Tuning a nanobody against L-rhamnose mutarotase

The surface this nanobody covers is a mostly helical patch on L-rhamnose mutarotase from an unclassified member of the Flavobacteriaceae. Two stretches of the chain meet there, mixing exposed hydrophobic side chains with charged ones.

Target sequence: MNEVAFKMYLKPNSIEEYKKRHDKIWPELKALLKESQIASYNIYYDPETNCLFAFQFTKGKGSQSLGENTIVKKWWRYMSDLMETNPDSSPREGNLTKVFSL

Starting nanobody: QVQLQESGGGLVQPGGSLRLSCAASGSIFSMISVGWYRQAPGKQRELVAAILDGDIKIYADSVKGRFTISRDNAKNTVYLQMNSLKPEDTAVYYCTAQEDDDFPTYWGQGTQVTVSS

Predicted starting complex, target first:
Amino acid sequence: MNEVAFKMYLKPNSIEEYKKRHDKIWPELKALLKESQIASYNIYYDPETNCLFAFQFTKGKGSQSLGENTIVKKWWRYMSDLMETNPDSSPREGNLTKVFSL
Amino acid sequence: QVQLQESGGGLVQPGGSLRLSCAASGSIFSMISVGWYRQAPGKQRELVAAILDGDIKIYADSVKGRFTISRDNAKNTVYLQMNSLKPEDTAVYYCTAQEDDDFPTYWGQGTQVTVSS
């Protein structure tokens, strides 16, 4: 299992809608994530920085490697009004460095 | 326009098998998704299985390991093999296909599957 960790950047006042849309995640996207070797995927919100912190355990390269799938591209475009994004509408990502493991 | 026609539903005992077929009147291979939804009485329609672009197969948790989706490009047909059927699989099964606009874009009329306890 590989650990994947990264942060993402919300636009102002976007966390409630972000959570609402994920609570109603598209069935096809949910099923794709479950089929994509991702054993766990958790996203945390930090209100002090307005950032999201994503953590995955995966046998593959993680959720952000799925951008060739049209369903993922549509999801990124759908979410792009809430987030800082790259030109292709994928979320802008920040690196996180692991500093301790027990 | 694409029309979808399901067949293969019926009554089966728990533990039994059925194979659903969906014949399409037009090409389905440019679709983002082709597959199956189901609706039990008093419940919302739910995804069962689909084939996404790139020939990636997806399944709902409740059917994974028991159901298998496939397609025959030459026959313009999608199949759902349903094994180890349970009473909770009782529903109307709809063939679906999705274009770029909405999810799903096309729906068949449905075929009844009943698993008697």

All structures and binding outcomes here are computed predictions, and none is measured at the bench. Residues are numbered sequentially along each chain, not by an antibody scheme.

At the start, binder I32 in CDR1, L52 in CDR2 and F103 in CDR3 all rest against target I71. From the framework, binder Y37 hydrogen-bonds to target E28, while binder D61 and K64 form salt bridges with target K34 and E35, respectively. Each variant is built on the best design so far, the incumbent, and compared with it.

Problem: How does L52W/F103R change affinity for the target?

Solution: It is predicted to lower it sharply. In the incumbent, binder L52 lies against target L32 and I71, and binder F103 against target W26, I71 and K74. The variant cannot be placed reliably. Added bulk at one hydrophobic contact and a charge at the other are both plausible causes.

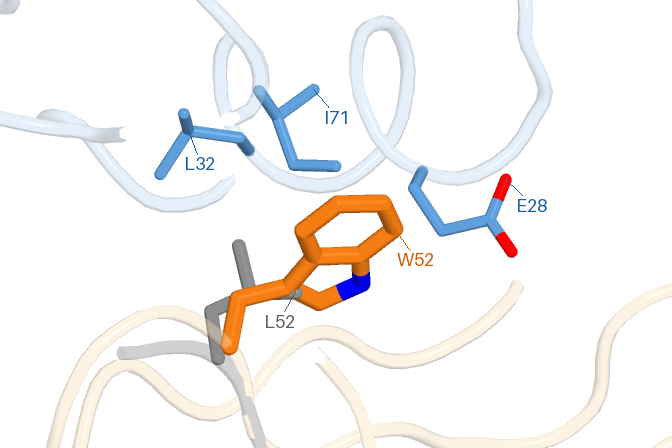
L52W overlaid on the incumbent's pose, with the old side chain gray, the new one orange and target E28, L32 and I71 blue. The close-ups each come from a single predicted structure, whose polar contacts are dashed; the text goes by what most predictions agree on, which may be fewer bonds.

Problem: How would you characterise binding after L52I/I56E?

Solution: Severely impaired, in the prediction. No dependable pose emerges. Both swaps are in CDR2, where I56 only grazes target L32 and N69. Isoleucine branches closer to the backbone than leucine and may fit poorly against target L32 and I71, or the glutamate may be unwelcome beside them.

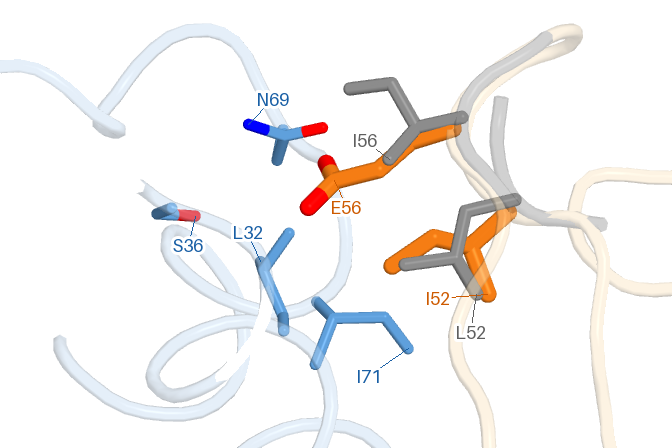
L52I/I56E overlaid on the incumbent's pose, near target L32, S36, N69 and I71.

Problem: Is the Q98M/D102E variant worse at binding than the incumbent?

Solution: No, it is predicted to be better, and both CDR3 swaps are kept. Binder Q98 only brushes target I71 and K74, whereas M98 settles against them, as suits a flexible, nonpolar side chain. Binder D102 has no lasting contact, but E102 makes a backbone hydrogen bond to target K74. Nearby, binder D100 gains a salt bridge with target R77, although binder I58 loses its contact with target L32. Either swap could account for the gain.

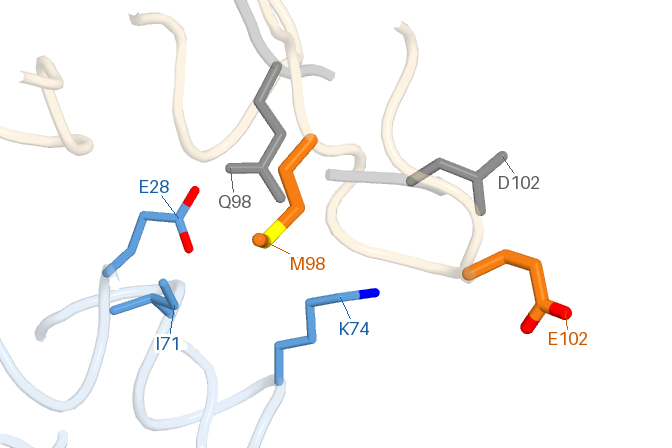
Q98M/D102E beside target E28, I71 and K74.

Problem: Imagine the incumbent with only I32Q/D53Q changed. How would its affinity compare?

Solution: Its expected affinity is far lower. Binder I32 normally nestles against target T70, I71 and K74, while binder D53 hydrogen-bonds to both the side chain and backbone of target T70. The variant has no trustworthy pose, but glutamine may be too polar for the first job or too long for the second.

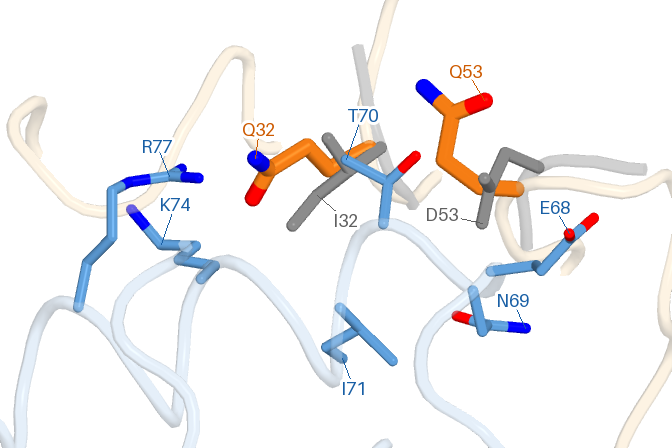
I32Q/D53Q overlaid on the incumbent's pose, near target T70, I71 and K74.

Problem: Does binding survive I56Y/I58R intact?

Solution: No, predicted binding weakens greatly. In CDR2, I56 skims target L32 and N69, and I58 sits on target E28 and A31. Arginine might seem a good partner for target E28 or E35, yet no convincing complex forms. One or both larger side chains may crowd the helix.

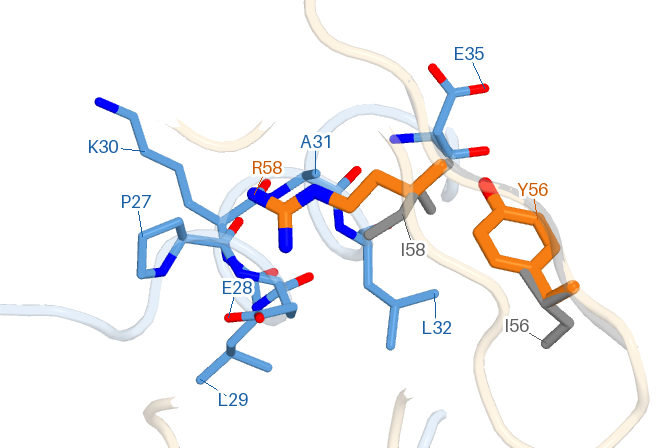
I56Y/I58R overlaid on the incumbent's pose, along target E28, A31, L32 and E35.

Problem: True or false: L52F/F103W changes binding very little.

Solution: False; modelled binding deteriorates badly. The incumbent's L52 contacts target L32 and its F103 contacts target W26, whereas the variant's placement is uncertain. Both swaps stay hydrophobic while adding bulk, which suggests that size or shape matters at one or both sites.

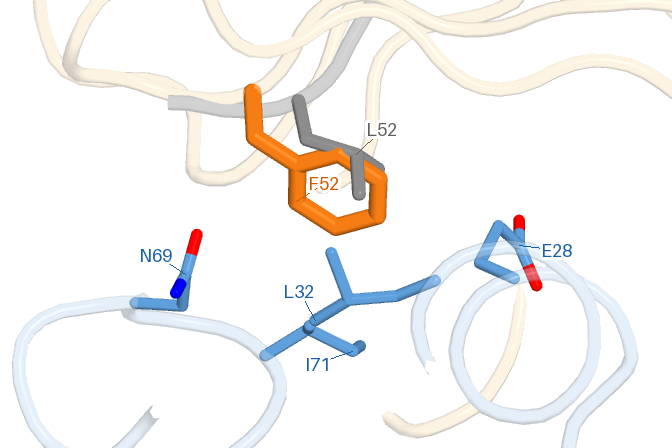
L52F with target E28, L32, N69 and I71.

Problem: What does I58K/D100E do to affinity?

Solution: It is predicted to fall steeply, with no reliable pose to inspect. Lysine puts a long, charged side chain where binder I58 meets target E28 and A31. Glutamate keeps the charge of binder D100, but its extra length could disturb the contacts with target T70, K74 and R77.

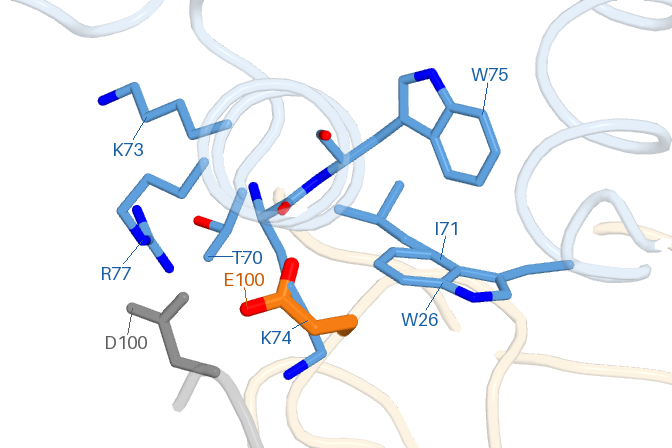
D100E overlaid on the incumbent's pose, near target T70, K73, K74 and R77.

Problem: What is the binding outcome of I58V/D100F?

Solution: Predicted binding improves greatly, making this the new incumbent. The smaller binder V58 keeps contact with target A31 and trades target E28 for E35. Binder F100 gives up aspartate's salt bridge and lies against target K73, K74 and R77, whose long hydrocarbon stems can cushion an aromatic ring. Binder D101 now pairs with target R77 instead. The loop thus seems to gain packing while retaining a charge pair, though valine's share of the benefit is unknown.

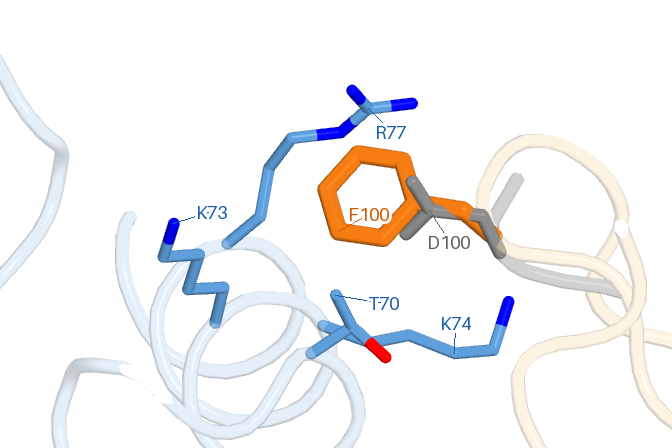
D100F beside target T70, K73, K74 and R77.

Problem: Does D101S/F103W bind less well than the incumbent?

Solution: Yes, it is predicted to be worse. Binder S101 touches target W26 and K74 but loses aspartate's salt bridge to target R77. Binder W103 makes no lasting contact, where F103 rests on target W26 and K74. This is the second setback involving F103W, which casts suspicion on the larger ring without isolating it.

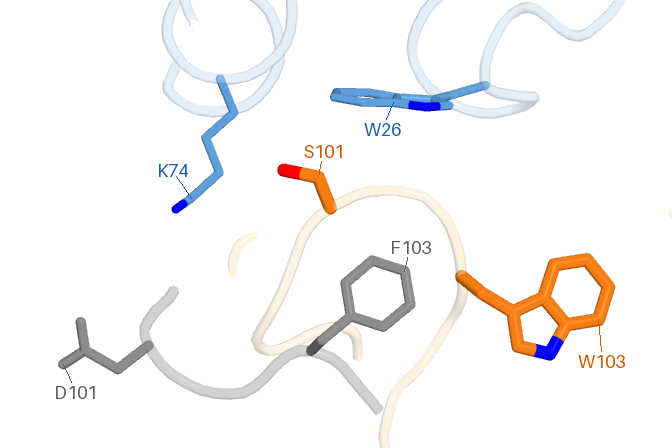
D101S/F103W near target W26 and K74, with the incumbent overlaid on the variant's pose.

Problem: Suppose the only difference is I56L/E102K. How does affinity compare?

Solution: Computed affinity is roughly unchanged, so the incumbent stays. Binder L56 grazes target L32 and N69 just as isoleucine does. Binder K102 keeps the backbone hydrogen bond to target K74, and a main-chain contact may explain why reversing the charge is tolerated.

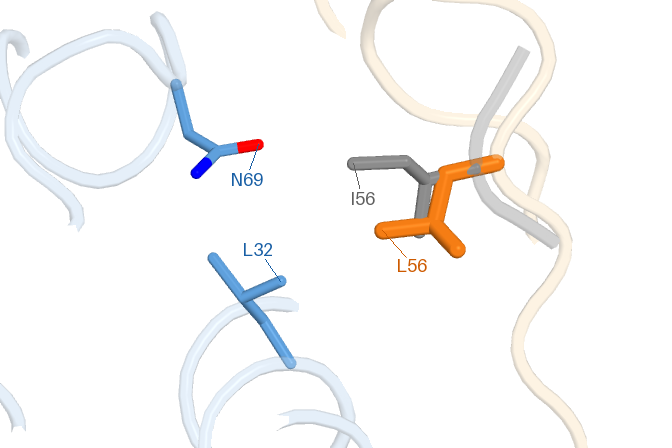
I56L next to target L32 and N69.

Problem: Does binding come through E99D/T105N intact?

Solution: Yes, and it is predicted to improve, so both CDR3 swaps carry forward. Binder D99 retains glutamate's backbone hydrogen bond to target K74. Binder N105 lightly touches target E28 and K74, where threonine has no stable contact. Elsewhere, binder I56 closes onto target L32, and binder F100 shifts its backbone hydrogen bond from target K74 to R77. These small adjustments do not clearly explain the gain.

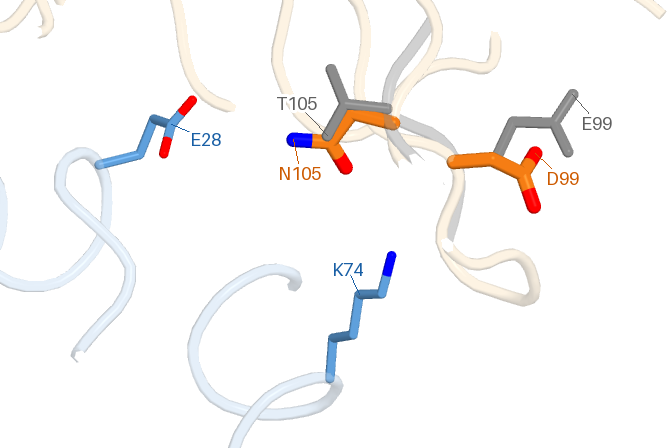
E99D/T105N with target E28 and K74.

Problem: True or false: S33V/D101N makes little difference to binding.

Solution: True, according to the prediction, and neither swap is kept. In CDR1, S33 just reaches target E28, while V33 sits against target E28 and I71. Binder N101 replaces the salt bridge to target R77 with a hydrogen bond, and binder I56 loosens from target L32. These effects may be small or may cancel.

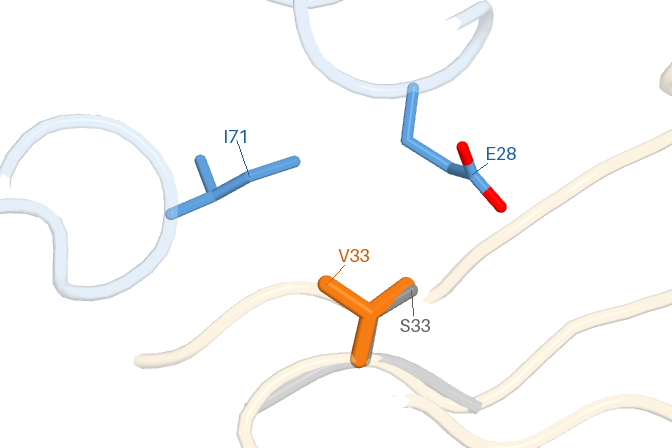
S33V beside target E28 and I71.

Problem: How does S30N/D55G affect affinity?

Solution: Predicted affinity stays about level, and the incumbent stands. Binder positions 30 in CDR1 and 55 in CDR2 make no sustained contact before or after, which probably explains their tolerance.

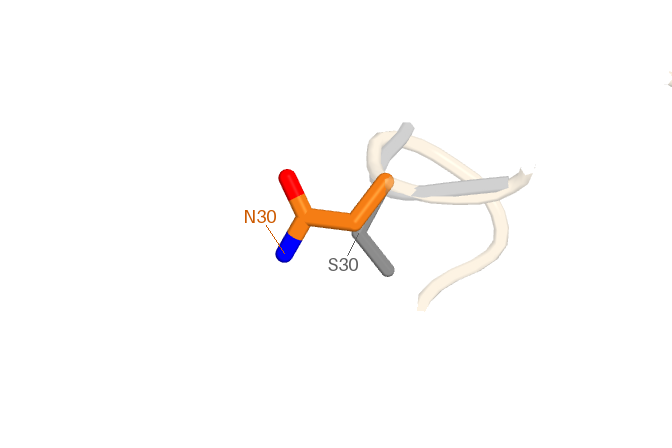
S30N, with no target residue close enough to draw.

Problem: How would you describe binding with S33V/V34L?

Solution: Essentially unchanged in the model, so the incumbent remains. Binder V33 again meets target E28 and I71, and binder I56 again eases off target L32. Binder position 34 does not engage the target as either valine or leucine. Extra contact at position 33 once more brings no net gain.

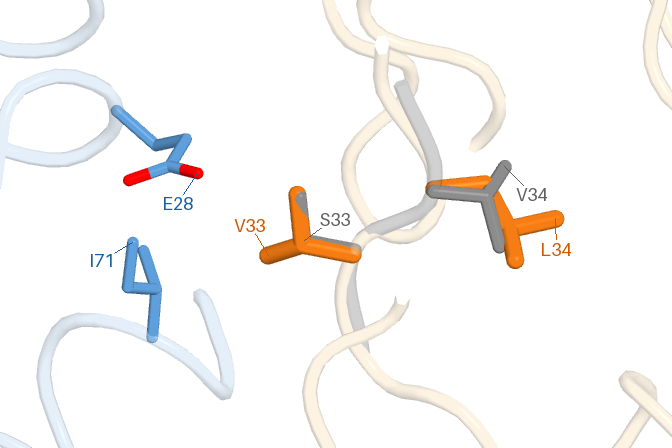
S33V/V34L near target E28 and I71.

Problem: Is G54N/D101N a poorer binder than the incumbent?

Solution: No, it is predicted to be equivalent, and it is not adopted. Position 54 in CDR2 has no persistent contact either way. Binder N101 again hydrogen-bonds to target R77, suggesting that a neutral polar group can stand in for the salt bridge.

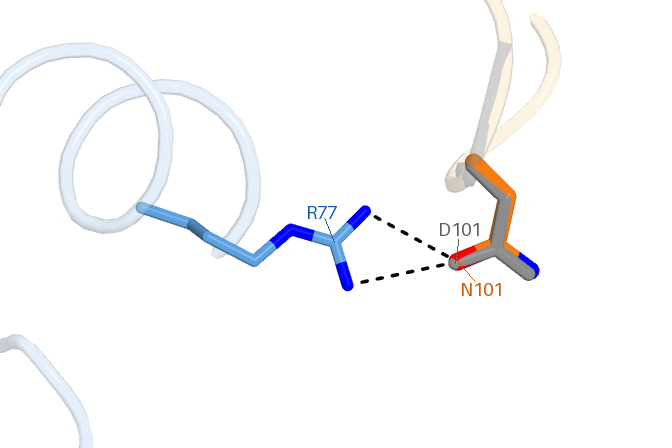
D101N with target R77.

Problem: Picture the incumbent carrying A50I/T96L. How would its affinity compare?

Solution: It is expected to be much lower, and the swaps are dropped. A50 in CDR2 and T96 in CDR3 both skim target E28. In the variant, binder I50 and M98 press against that glutamate, while L96 still only brushes it. Binder L47 loses its packing with target E28, binder I56 its packing with target L32, and binder K64 its salt bridge to target E35. Nonpolar bulk around a charged group may be costly and may displace neighbouring contacts.

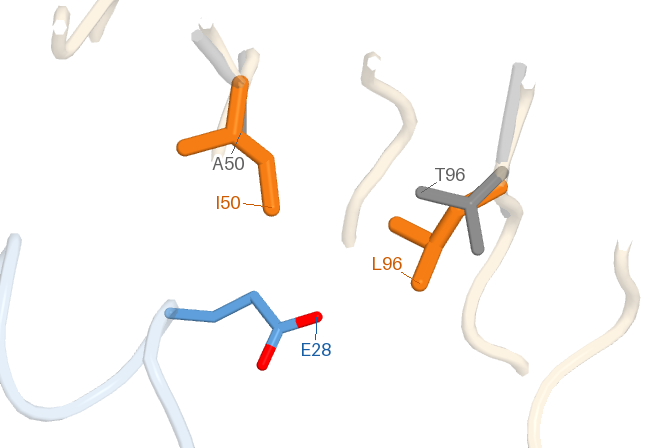
A50I/T96L around target E28.

The best design overall carries I58V/Q98M/E99D/D100F/D102E/T105N. It has a confidently modelled interface and is predicted to bind far better than the starting nanobody.

Final sequence: QVQLQESGGGLVQPGGSLRLSCAASGSIFSMISVGWYRQAPGKQRELVAAILDGDIKVYADSVKGRFTISRDNAKNTVYLQMNSLKPEDTAVYYCTAMDFDEFPNYWGQGTQVTVSS

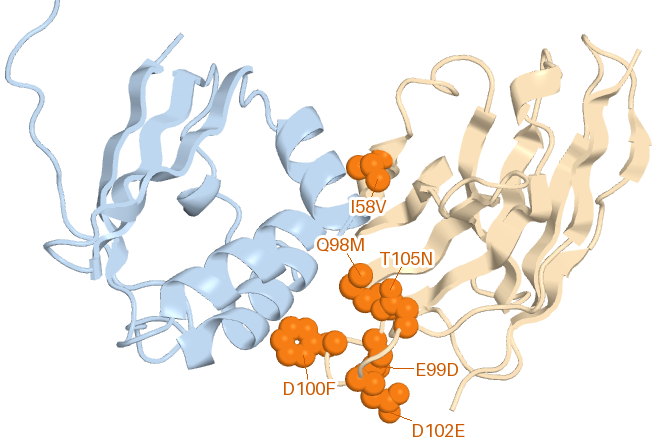
The final complex, with the target pale blue, the binder pale orange and the side chains that differ from the start as orange spheres.

So what does this target want? Because the swaps come in pairs, single-position preferences are inferences. The predictions favor closely fitted hydrophobic side chains: binder I32 and M98 on target I71 and K74, binder L52 and I56 on target L32, and a compact binder V58 on target A31. They also favor two phenylalanines, binder F100 across target K73, K74 and R77, and binder F103 among target W26, K74 and Y78.

Around these, the favored design keeps hydrogen bonds from binder Y37 to target E28 and binder D53 to target T70, a salt bridge from binder K64 to target E35, and aspartate at binder position 101 facing target R77, where asparagine also appears to serve. Binder positions 99 and 102 hold target K74 through backbone hydrogen bonds, while positions 30, 54 and 55 seem tolerant.

The predictions argue against reshaping binder L52, enlarging or charging F103, putting glutamine at both 32 and 53, placing long basic side chains at 58, or crowding target E28 with hydrophobic bulk from binder positions 50 and 96.